Designing a minibinder against a ribosomal-protein-alanine N-acetyltransferase

Our target is the ribosomal-protein-alanine N-acetyltransferase from Propioniciclava.

Target sequence: MSPRLARLADAPHIAALEESFPTGRWSLDAWTQEMTSHRAQVLVEGDGESVPLGVAAFSVAGETCDLNRVIVAPAARRGGVALRLLLGGLAWAEEQGATQMMLEVEDGNEPALALYQQIGFVTLARRANYYGPGRDALVMALPLGEQA

Starting binder: MMTEEELEEVFKEALEAGSRHLFADFRDRVVARGVSPEEARRAHLRFLLDVYRGRIDVEHAFN

The predicted pose of the binder on its target:
Amino acid sequence: MSPRLARLADAPHIAALEESFPTGRWSLDAWTQEMTSHRAQVLVEGDGESVPLGVAAFSVAGETCDLNRVIVAPAARRGGVALRLLLGGLAWAEEQGATQMMLEVEDGNEPALALYQQIGFVTLARRANYYGPGRDALVMALPLGEQA
Amino acid sequence: MMTEEELEEVFKEALEAGSRHLFADFRDRVVARGVSPEEARRAHLRFLLDVYRGRIDVEHAFN
């Protein structure tokens, strides 16, 4: 299954998927705003009839594309959903002329770190206590395009 | 010097091997044959996107 562009009708299903995650949830309004932003792209893997297998949100500011959120249904994990969503966002970022994709990930989130490293992301920085006391973020980036 | 076809073949071998360190595996293989690390990174991303777009057919891609 290939990712597709999310539509406004997906928003309630995406919000339902958020309920599987104890922290970091985006509201229905936040997802709706992301889907209607001209600087953003929301990709979904799902049929639009129920909770999707996964969803990811990307945005471009200047030459940088940010991965803002990626979530995968627990039952759909390890089936390549997150990887396909990431590649869809990278393809879009190149089309927008971005020269890098950037993301923040909690230090110690080994499944996410392994995925990003598998694609070729590298750690640029650490942000101390970003997610709370003792909970650091790693800032990772992947160069894109024809940048030498 | 490696041709695009040779680079793609190495990419497919690394992908099919199922390495949890796919980029590092691909990079190390092609660097050993004279490809710069920078070109290895660009080729790796290019081939990943080619699989995503359906230009490269790999039965077990992204499992």

Every structure and binding effect here is a prediction, made by scoring computer-built interfaces, and none is measured.

Mutant 1. We begin with L45H in the binder, which ranks far lower than the starting design. Leu45, on the binder's third helix, rests against the target's Leu142, and with histidine there the complex cannot be modelled reliably. A polar ring is probably a poor partner for that greasy side chain.

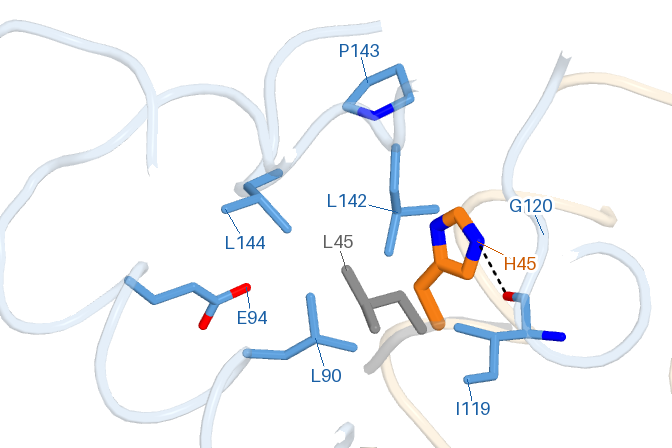
L45H, with the old side chain in gray, the new one in orange and target residues, including Leu142 and Pro143, in blue. Each close-up shows one of several predicted models, with close polar atoms joined by dashes; a bond that most other predictions lack is treated as absent in the text.

Mutant 2. The swap R20P is expected to reduce affinity sharply. Arg20 lies in a binder loop with no lasting hold on the target, yet the mutant has no convincing docked position. Proline restricts the backbone and may distort the approach to the second helix.

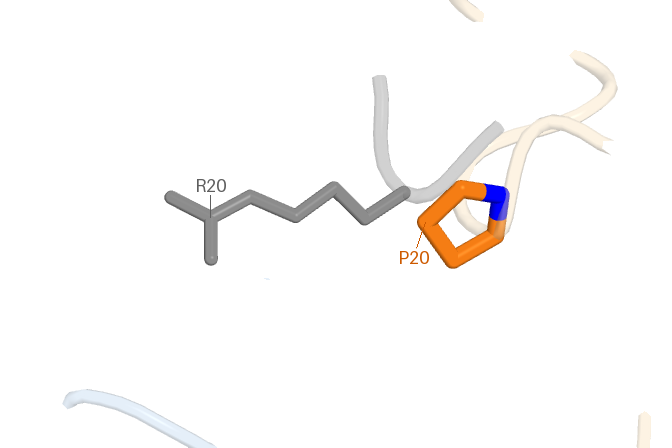
R20P, with the mutant laid onto the earlier design's pose and no target residue near enough to draw.

Mutant 3. Next is R42I, far inferior by the score. Arg42, on the third helix, only grazes the target's Gly145, Gln147 and Ala148, and isoleucine leaves the binding mode uncertain. This edge of the site may suit a long, flexible, charged side chain, although such light contacts hardly explain so large a drop.

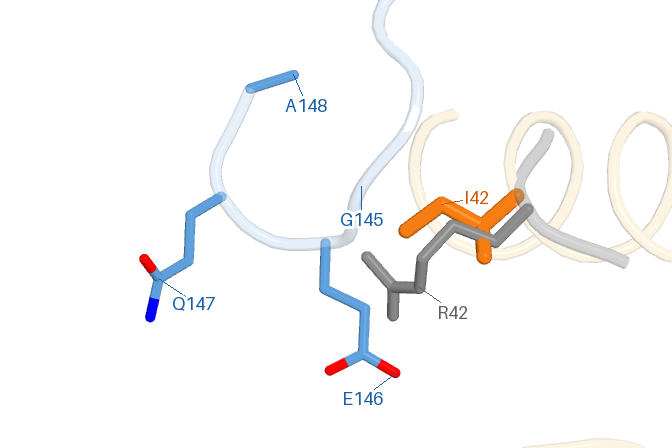
R42I beside the target's Gly145, Glu146, Gln147 and Ala148.

Mutant 4. With E38M, the design ranks much worse. Glu38, early in the third helix, just brushes the target's Ala148, and the methionine version finds no dependable pose. The lost charge might matter to the binder's own helix, but the contacts offer little explanation.

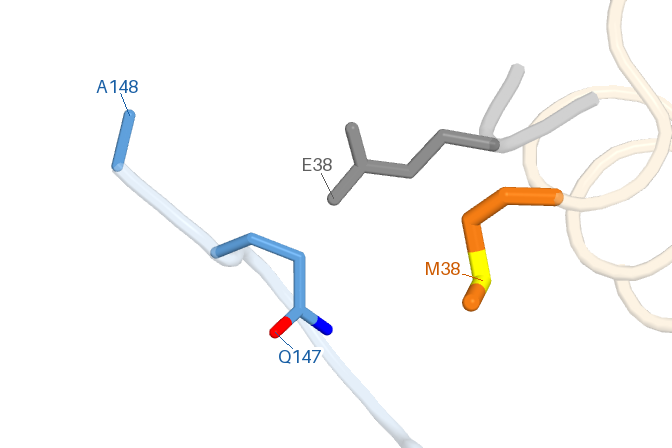
E38M near the target's Gln147 and Ala148.

Mutant 5. L49Y is expected to reduce affinity greatly. The binder's Leu49 nestles against Leu87 and Ala91 on a target helix, and with tyrosine we lose any trustworthy placement. I suspect that a large, rigid ring cannot fit where leucine lets the two helices sit close together.

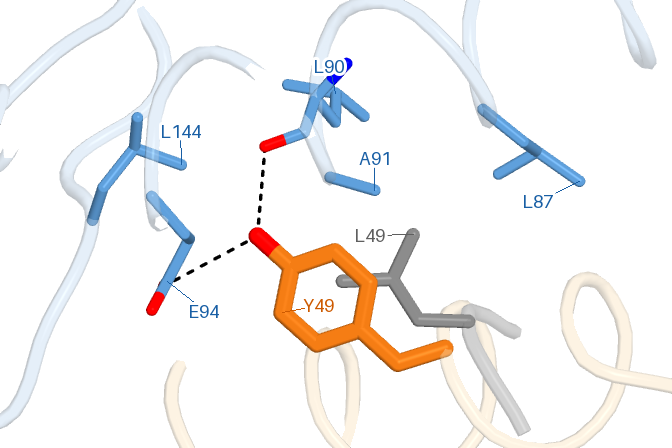
L49Y with the target's Leu87, Leu90, Ala91, Glu94 and Leu144.

Mutant 6. Now take H44N, which ranks lower. His44, on the third helix, hydrogen-bonds to the backbone of the target's Gln118, whereas the shorter asparagine scarcely reaches that residue. The binder's Arg27 picks up a bond to the same backbone, but its Phe23 comes away from the target's Gly120, and its Leu48 from Ile119. Histidine's reach and bulk may help seat this whole region.

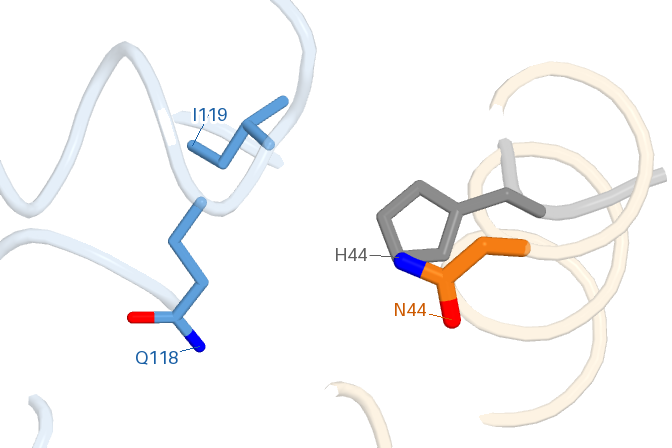
H44N next to the target's Gln118 and Ile119.

Mutant 7. H60K comes out far inferior by the score. His60 sits in the binder's tail and makes no consistent contact with the target, but lysine leaves us without a credible complex. The contacts do not tell us why.

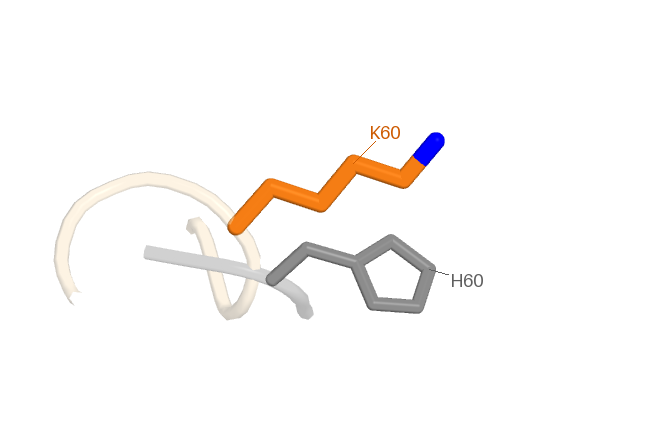
H60K, with no target residue within drawing range.

Mutant 8. For F23S, the prediction is reduced affinity. Phe23, on the second helix, lies against the target's Gln118 and Gly120, while serine only skims those residues and Gln117. The binder also loses the His44 bond to the Gln118 backbone and the packing of Leu48 on the target's Leu87. Glycine leaves backbone exposed for a flat ring to cover, and serine is probably too small for that job.

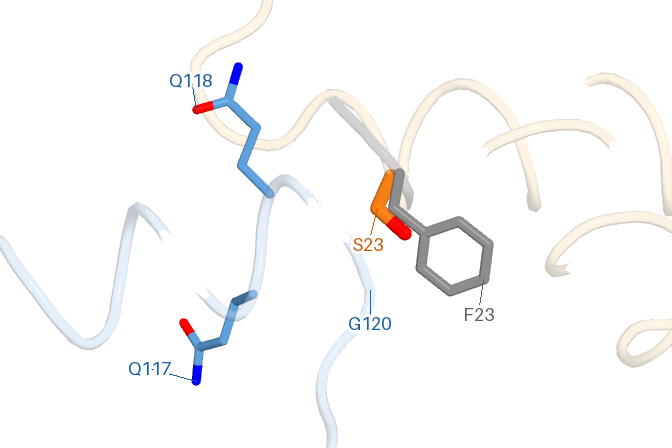
F23S facing the target's Gln117, Gln118 and Gly120.

Mutant 9. R53F ranks worse. Arg53, on the third helix, lightly touches the target's Ala91 and Glu94, and the phenylalanine mutant cannot be placed with confidence. A positive charge plausibly suits the neighboring glutamate better than a nonpolar ring does.

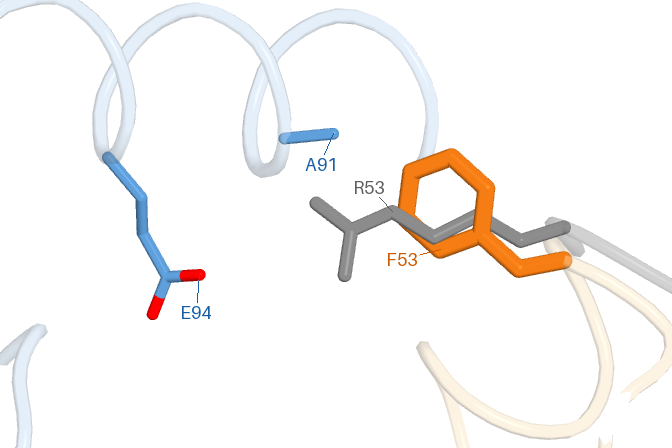
R53F alongside the target's Ala91 and Glu94.

Mutant 10. A43I is expected to enhance affinity substantially. Neither alanine nor isoleucine at this third-helix position keeps in contact with the target. Nearby, however, the binder's Arg41 gains a hydrogen bond to the backbone of the target's Gly120, while His44 gives up its bond to Gln118. The larger side chain may alter packing within the binder, and so the way the helix meets the target. We carry A43I forward in the best design so far.

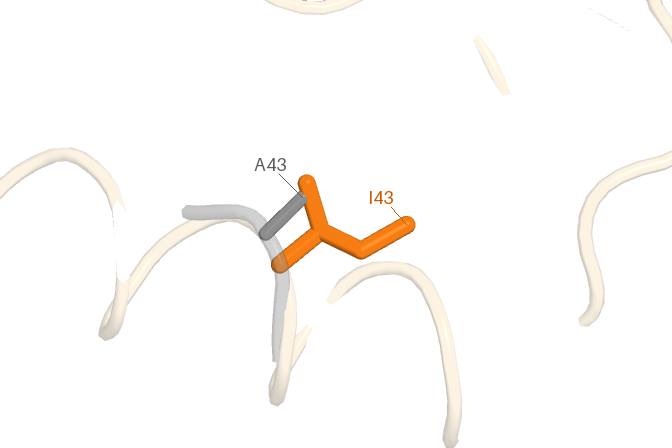
A43I, with no target residue close enough to show.

Mutant 11. On that background, L22H ranks about level with the best design so far. Leu22, on the second helix, leans on the target's Gln118, and histidine keeps that contact while adding a hydrogen bond to it. Meanwhile, the binder's His44 loses a bond to the backbone of the target's Ile119. The gain and loss may cancel, and we keep leucine.

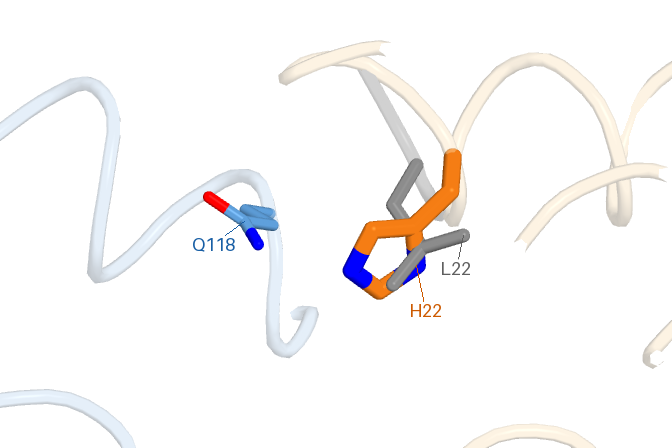
L22H against the target's Gln118.

Mutant 12. L45V is superior by the score to the best design so far. Valine meets the target's Leu142 just as leucine does. Around it, the binder's Arg42 now packs against the target's Pro143, and its Leu49 against Leu90. His44 recovers its bond to the Gln118 backbone, though it stops packing against Ile119. Taken with the histidine result, this suggests that position 45 suits a compact nonpolar side chain, which may let the helix settle closer. We keep L45V together with A43I.

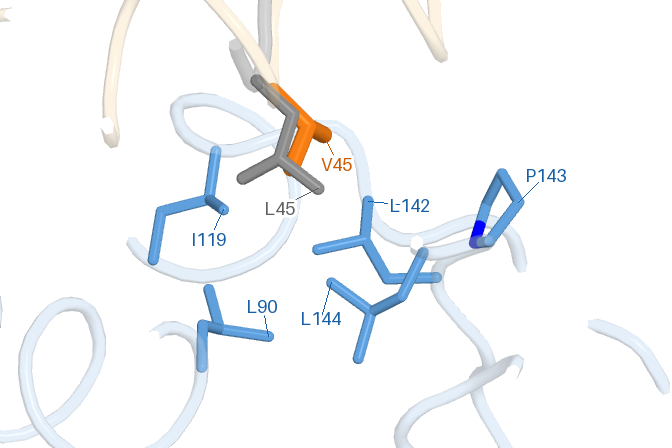
L45V among the target's Leu90, Ile119, Leu142, Pro143 and Leu144.

Mutant 13. Y52E ranks far below this doubly swapped design. Tyr52, on the third helix, spreads across the target's Pro3, Leu87, Gly88 and Ala91, and with glutamate no reliable arrangement emerges. The swap takes a broad ring off a nonpolar patch and offers a charge in its place, and both changes are likely to be costly.

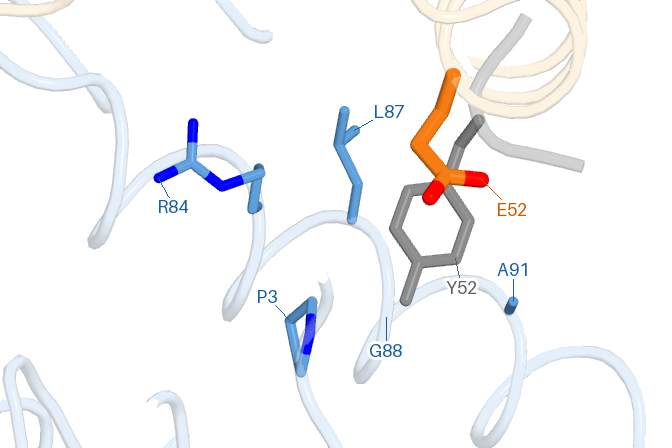
Y52E with the target's Pro3, Arg84, Leu87, Gly88 and Ala91.

Mutant 14. A61P leaves the ranking essentially unchanged. Neither residue engages the target steadily from this position in the tail. The backbone here seems to accept proline, unlike that at position 20, but with nothing gained we stay with alanine.

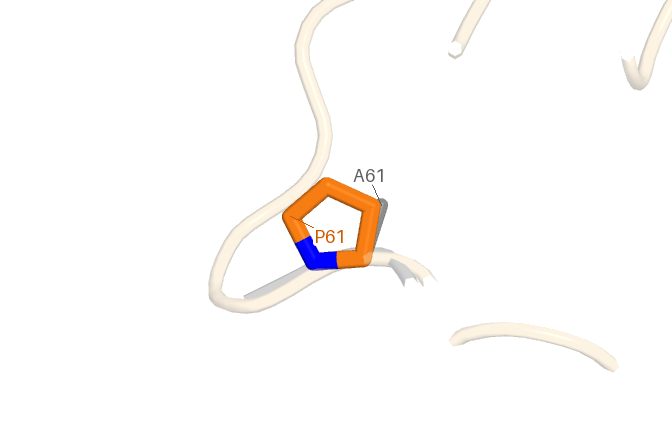
A61P, with no target residue near enough to appear.

Mutant 15. The swap E4D ranks much lower. Position 4, on the first helix, has no steady target contact with either acid, yet the interface shifts. The binder's Arg41 gains packing on the target's Gly120 and Val122, and His44 on Ile119. On the second helix, Leu22 leaves the target's Gln118, and Phe23 loses both its backbone bond to Gln118 and its contact with Gly120. Aspartate is less favorable in helices, but how that would reach the interface is unclear.

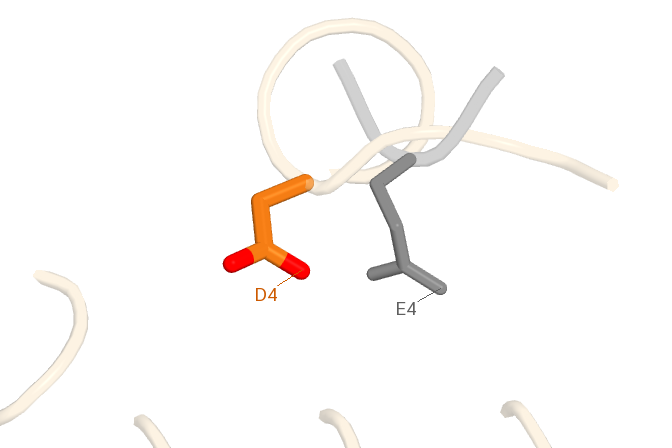
E4D, with the old binder laid onto the new pose and no target residue close enough to draw.

Mutant 16. With L49F, we expect affinity to be greatly reduced. The binder's Leu49 now fits against the target's Leu87, Leu90 and Ala91, and phenylalanine, like tyrosine, gives no convincing pose. Since this ring has no hydroxyl, aromatic size and shape are the likelier problem in both mutants.

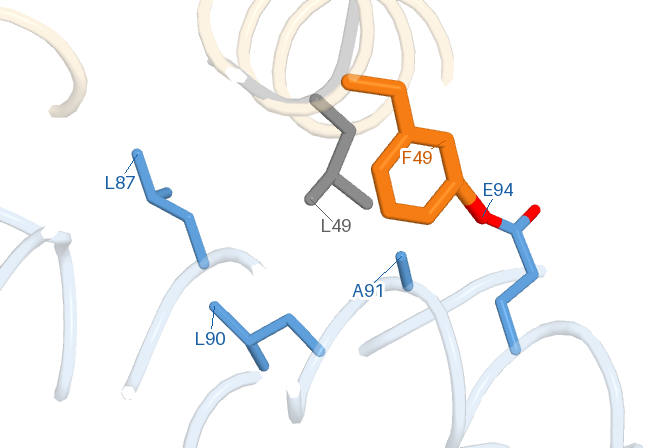
L49F beside the target's Leu87, Leu90, Ala91 and Glu94.

Mutant 17. N63H is inferior by the score. The binder's terminal Asn63 brushes the target's Gly79, Gly80 and Arg84, and histidine just as lightly meets Arg78, Gly79 and Arg84. Such faint contacts give no clear reason for the drop, and asparagine stays.

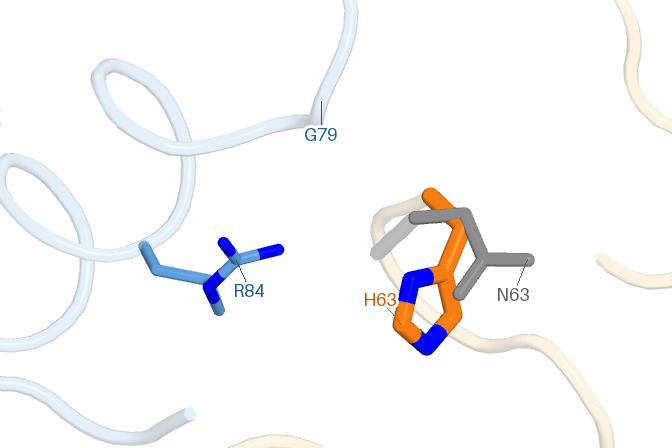
N63H near the target's Gly79 and Arg84.

So the best design overall is mutant 12, carrying A43I and L45V. It ranks far higher than the start, and its interface is predicted with confidence.

Final binder: MMTEEELEEVFKEALEAGSRHLFADFRDRVVARGVSPEEARRIHVRFLLDVYRGRIDVEHAFN

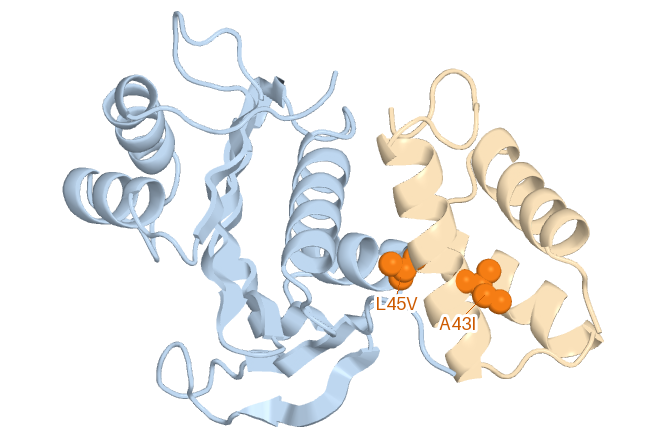
The whole final complex, with the target in pale blue, the binder in pale orange and the side chains changed from the start as orange spheres.

What, then, does this target want? The predictions favor a nonpolar face on the binder's third helix, with carefully sized side chains. That means a compact valine at 45 against the target's Leu142, leucine at 49 against Leu87, Leu90 and Ala91, and a broad tyrosine at 52 over Pro3, Leu87, Gly88 and Ala91. The binder's Leu48 and Phe62 also cover Leu87, although neither is varied here.

Around that core, the predictions favor polar side chains with reach. The binder's His44 bonds to the backbone of the target's Gln118 and Ile119, the untested Arg41 bonds to that of Gly120, Arg42 rests on Pro143 and Gln147, and Arg53 forms a salt bridge with Glu94. The second helix is best served by a large ring at 23 over the target's Gly120, while position 22 takes leucine or histidine. Away from the contact surface, isoleucine is preferred to alanine at 43.

The predictions argue against a polar ring at 45, aromatics at 49, an acid at 52, shorter side chains at 23 and 44, and nonpolar replacements for the arginines at 42 and 53. They also call for care at binder positions 4, 20, 38, 60 and 63, where swaps are expected to reduce affinity despite little or no contact with the target.